Designing a minibinder against barstar

The target is barstar (barnase inhibitor) from Pseudonocardiaceae.

Target sequence: MPADDQVDAVVDEVKARGAFPHVLDGSQVRDKVGALEAISAALSFPDYFGGNLDALYDCLRDLSWLQAGEHVLIWVGAEGLRAADPKAFSAIEGTLRDACEAANVARPLSVVFTD

Starting binder sequence: VRIYVIAPGRGAAGRALERLIILIYIYKKAKKNGENSKKLKKRIKKAAKKFFKKKKIKKYLLYILN

Predicted complex (target, then binder):
Amino acid sequence: MPADDQVDAVVDEVKARGAFPHVLDGSQVRDKVGALEAISAALSFPDYFGGNLDALYDCLRDLSWLQAGEHVLIWVGAEGLRAADPKAFSAIEGTLRDACEAANVARPLSVVFTD
Amino acid sequence: VRIYVIAPGRGAAGRALERLIILIYIYKKAKKNGENSKKLKKRIKKAAKKFFKKKKIKKYLLYILN
Repeated sequence: MPADDQVDAVVDEVKARGAFPHVLDGSQVRDKVGALEAISAALSFPDYFGGNLDALYDCLRDLSWLQAGEHVLIWVGAEGLRAADPKAFSAIEGTLRDACEAANVARPLSVVFTD
Repeated sequence: VRIYVIAPGRGAAGRALERLIILIYIYKKAKKNGENSKKLKKRIKKAAKKFFKKKKIKKYLLYILN
């Protein structure tokens, strides 16, 4: 229940500023493949997504299939992946950070990690 | 509470948003528990002024504080 309260507060804040929340349930994510699949599902990546970090970066920089405006990936329970596969977590976090900092003018991306 | 934010551009915006979201979480928790949340409400209003133009902040705060 505590994680649900955090997610609710994050979703409320995202909506309040007019951004679009995308919740990733990280509770069952244990490796890189699972994380890439979960991210692609949360952000509705198109069928051409190749399932690797370079493809992830390219899709995160694009987002043209989504509505214009800010999009927020809310990764719930990210500690699960960090504990199970810290190298995969570090690589994915770095890719997420690089994409967010590169900034898409029409569709800026933010990421929120919660318990 | 472990809330961590990556935002567009350099990290200053991310840290400020991170703090705002943590305050909102604590506020909502205090309100749910019937605790005094008056100081938290003031802190949220002050923090939010850093992010929003005048007309946006009223709508934002109405959504968040109710």

Nothing here has been measured: all structures and effects on binding are a model's predictions.

Round 1. Is the interaction with the target likely to be reinforced by K28R and K59F? Prediction: No, likely left as is. Arginine at binder position 28 keeps lysine's salt bridge to target D12 but loses contact with A9. The binder's new F59 only grazes target A16. The starting sequence remains the working design.

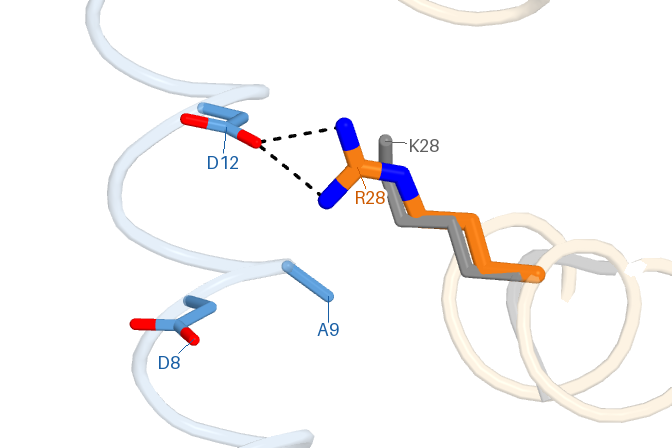
K28R near target D8, A9 and D12, with the old side chain gray, the new one orange and target residues blue. In every panel, a dashed line is a polar contact in that particular model; the text counts only contacts that most of the models share.

Round 2. Does I6Q improve binding, or is it a liability? Prediction: It's a severe liability. On the binder's strand, I6 rests against target R97, C100 and F113 and forms a backbone hydrogen bond with V111. The variant cannot be placed reliably, probably because a polar amide suits this largely nonpolar patch poorly.

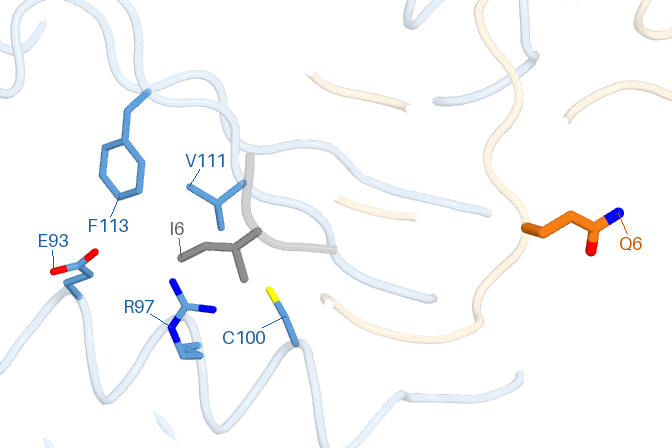
I6Q with target R97, C100, V111 and F113.

Round 3. Do R2P and Y63T make this a better binder? Prediction: No, a far worse one, with no dependable bound arrangement. Proline cannot keep binder R2's salt bridge to target D115, and threonine is probably too short to replace Y63 against target D12, K15 and A16. Either loss could be responsible.

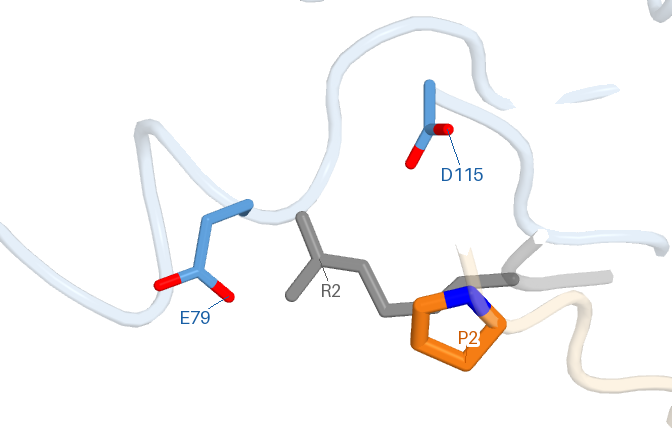
R2P with target E79 and D115.

Round 4. Do Y4R and F52K tend to improve or spoil binding? Prediction: They tend to spoil it badly, leaving the binder's placement uncertain. In the working design, Y4 hydrogen-bonds to target E93 and R97, while loop residue F52 lies against target R17. Both aromatic rings give way to positive charges, and this round cannot separate their effects.

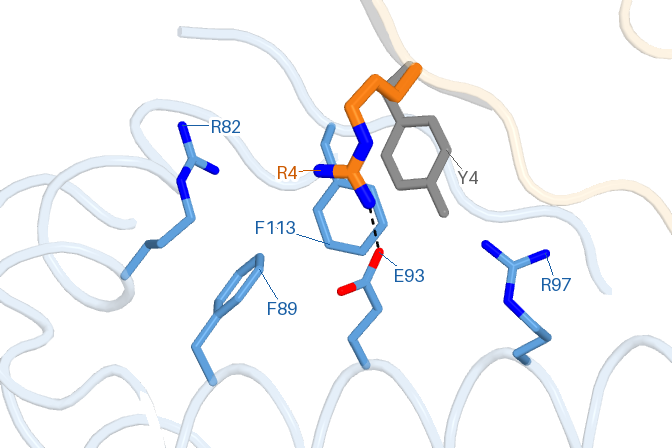
Y4R with target E93, R97 and F113.

Round 5. Does K32T compromise recognition of the target? Prediction: Yes, recognition is compromised. K32, on the binder's first helix, forms a salt bridge with target D5. Short, neutral threonine finds no lasting partner, suggesting that this charge pair matters.

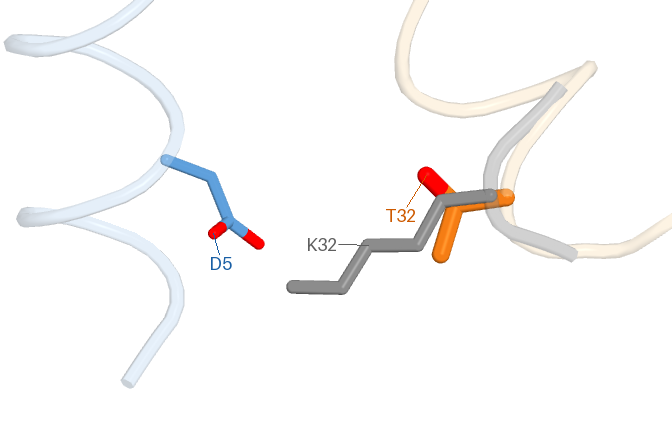
K32T with target D5.

Round 6. Is the interaction likely to be reinforced by Y4R alone? Prediction: Yes, likely reinforced. Arginine keeps the backbone pairing and packing with target F113 and trades tyrosine's hydrogen bonds for a salt bridge to target E93, apparently outweighing repulsion from nearby R97. Binder I3 also gains contact with target Q6. This points to F52K as the problem in round 4, at least in that combination. Y4R joins the working design.

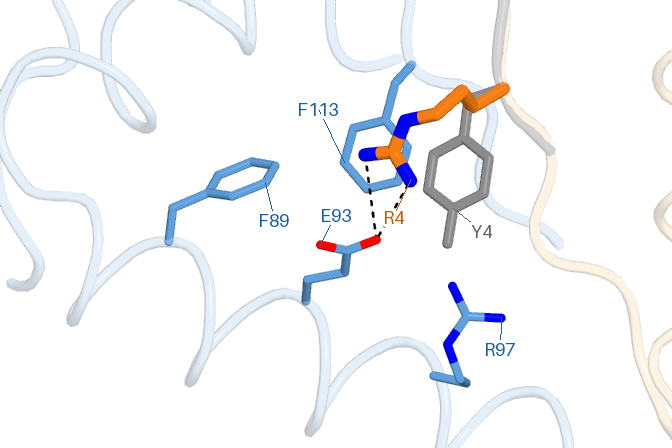
Y4R with target F89, E93, R97 and F113.

Round 7. Do K32E and Y60T improve binding, or are they a liability? Prediction: They're a major liability, and no convincing complex emerges. Glutamate puts a negative charge where binder K32 pairs with acidic target D5. Threonine removes the ring that Y60, on the binder's third helix, lays against target E13, A16 and R17. Both changes plausibly hurt.

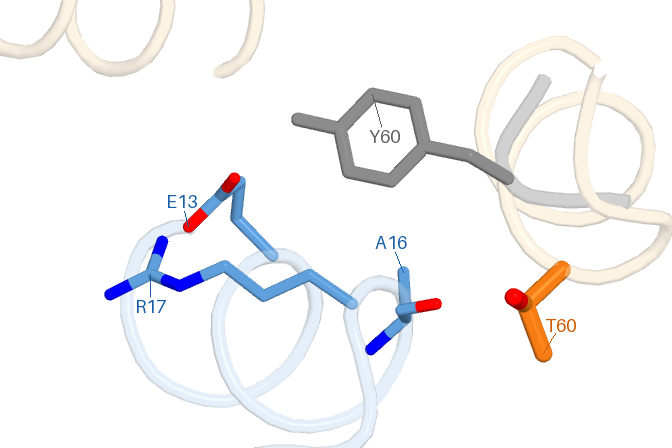
Y60T with target E13, A16 and R17.

Round 8. Does K56R make this a better binder? Prediction: No, it's about the same. Unlike lysine, arginine at this third-helix position hydrogen-bonds to the backbone of target R17, and binder G9 gains a backbone bond to target C100. The added contacts bring no clear benefit, so the mutation is not kept.

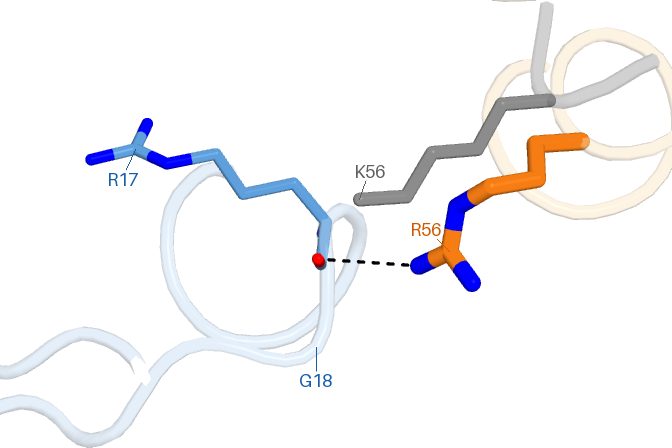
K56R with target R17 and G18.

Round 9. Do L20F and I64S tend to improve or spoil binding? Prediction: They tend to spoil it severely, with no trustworthy fit to the target. Binder L20 only brushes target E13, whereas binder I64 sits against E13 and A16. Small, polar serine may give up that packing, or the bulkier phenylalanine may crowd the site.

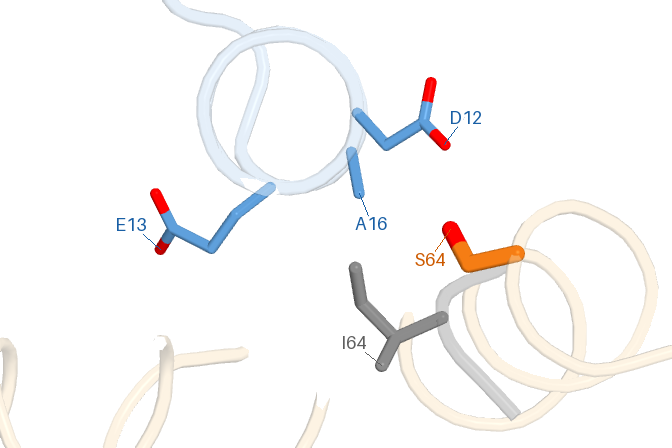
I64S with target D12, E13 and A16.

Round 10. Do G9N and L20M compromise recognition? Prediction: Yes, recognition is compromised. Methionine skims target E13 as leucine does, but asparagine loses the loop glycine's light touch on target C100 and E101. Binder I6 also loses packing against target V111. The loop may need glycine's flexibility, though neither mutation is tested alone.

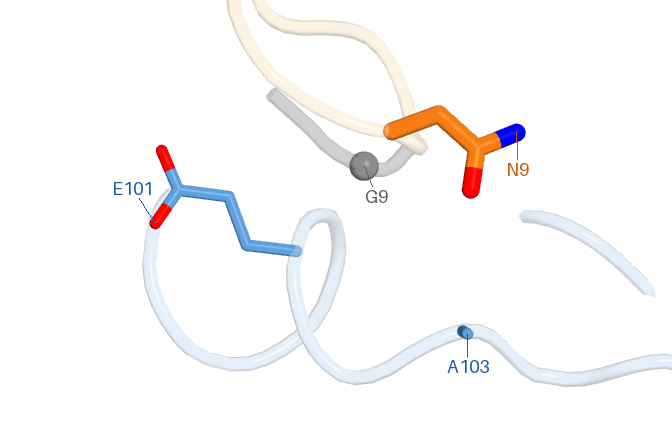
G9N with target E101 and A103.

Round 11. Is the interaction likely to be reinforced by I3Q and Y25L? Prediction: No, likely greatly undermined, with the bound position unresolved. In the working design, I3 meets target Q6, and Y25 on the first helix covers target D5, Q6 and A9. A more polar residue and a smaller one may together loosen this shared patch.

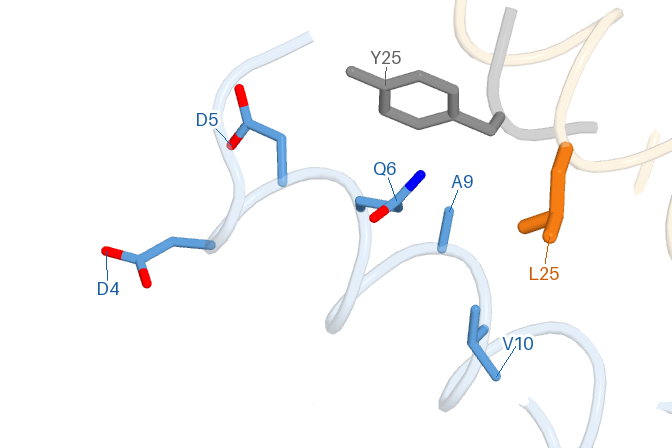
Y25L with target D5, Q6 and A9.

Round 12. Does K28R alone improve binding, or is it a liability? Prediction: Neither; it's neutral. Arginine preserves both the contact with target A9 and the salt bridge to D12, so either positive side chain seems to serve. The working design keeps lysine.

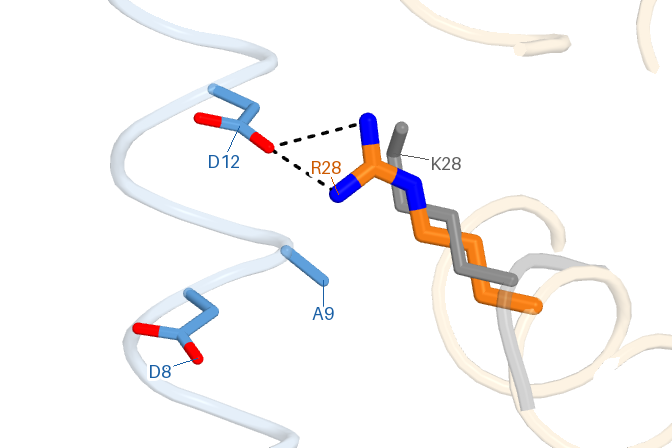
K28R with target D8, A9 and D12.

Round 13. Do R10S and S37T make this a better binder? Prediction: Yes, they do. Both positions lie in binder loops, and neither touches the target consistently before or after, so the contacts do not explain the gain. Both mutations enter the working design.

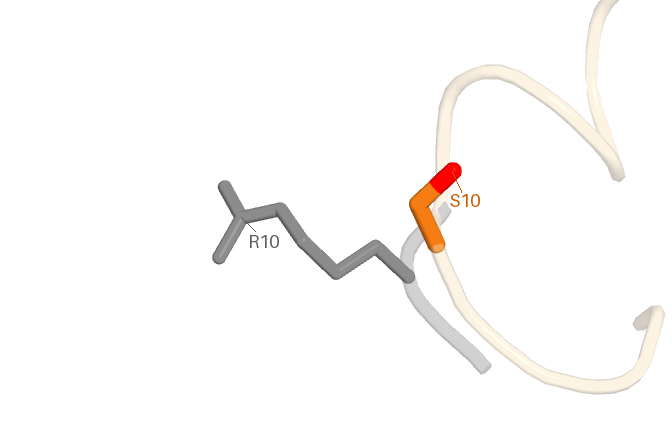
R10S, with no target residue close enough to show.

Round 14. Do R4E and L17F tend to improve or spoil binding? Prediction: They tend to spoil it badly. Glutamate at binder position 4 finds a salt bridge to target R82, but now faces a like charge in E93. Phenylalanine keeps leucine's contact with target R17 and adds E13 and V112, while binder I3 and I6 lose packing against target Q6 and V111, respectively. Charge reversal is a plausible cause, though the larger ring may contribute.

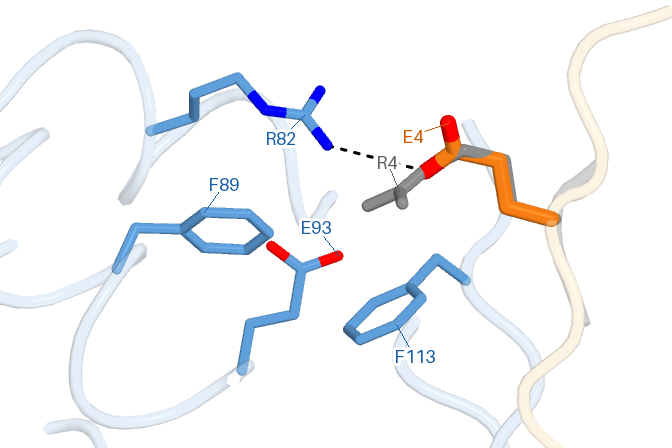
R4E with target R82, F89, E93 and F113.

Round 15. Does K28R, made in the current working design, compromise recognition? Prediction: No, recognition is essentially unaffected. Arginine's packing shifts to target D8 and A9, but the salt bridge to D12 survives, which may be what counts. Lysine stays.

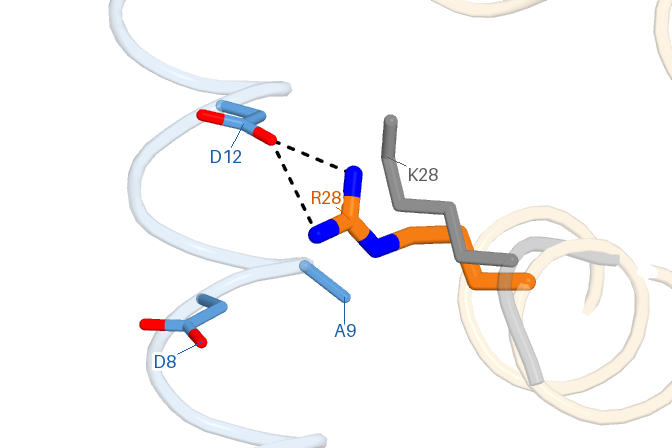
K28R with target D8, A9 and D12.

Round 16. Is the interaction likely to be reinforced by Y60F? Prediction: No, likely undermined. The ring still lies against target E13, A16 and R17, but without its hydroxyl it cannot hydrogen-bond to E13. Other contacts shift too: binder I64 leaves target E13, and binder R2 regains a salt bridge to target D115. The missing hydrogen bond is the simplest explanation.

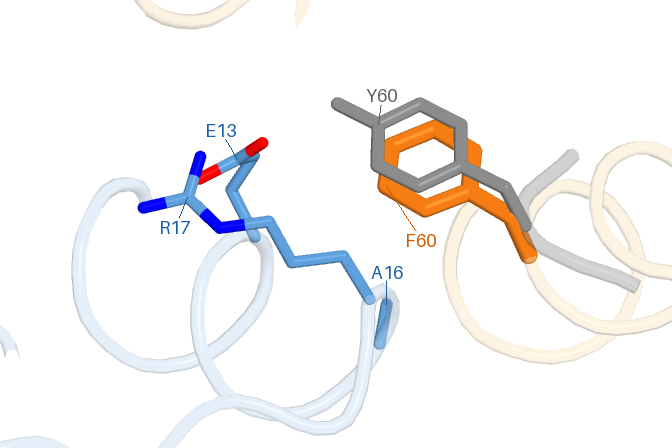
Y60F with target E13, A16 and R17.

The best design overall comes from round 13. It carries Y4R, R10S and S37T, has a confidently modelled interface, and is predicted to bind better than the start.

Final binder sequence: VRIRVIAPGSGAAGRALERLIILIYIYKKAKKNGENTKKLKKRIKKAAKKFFKKKKIKKYLLYILN

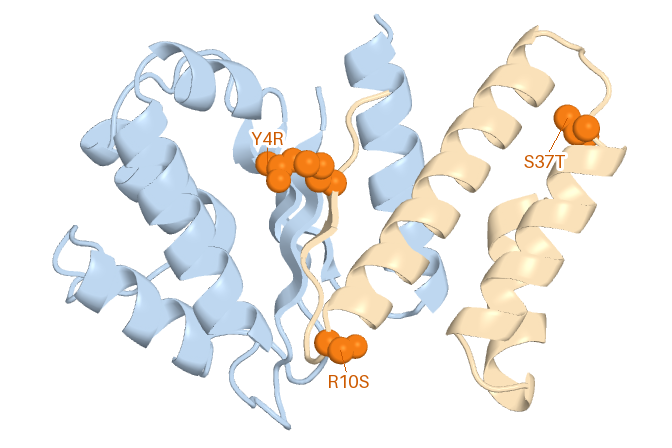
The final complex, with the target pale blue, the binder pale orange and the Y4R, R10S and S37T side chains as orange spheres.

What does this target want from a binder? The predictions favor a strand that pairs with the backbone of target V111 and F113, with arginine at binder position 4 facing target E93 and nonpolar isoleucine at position 6. Along the target's acidic helix, they favor lysine or arginine at binder position 28 for target D12, lysine at 32 for target D5, and tyrosine at 60, hydroxyl included, for target E13. The binder's loop pair S10 and T37 is also favored, for unclear reasons.

Aromatic or nonpolar side chains at binder I3, Y25, F52, Y63 and I64 supply further packing and appear worth keeping, as do R2 and G9, although the evidence for each comes from paired mutations. The predictions argue against shrinking the packing residues or making them polar, and against placing negative charges opposite target D5 or E93.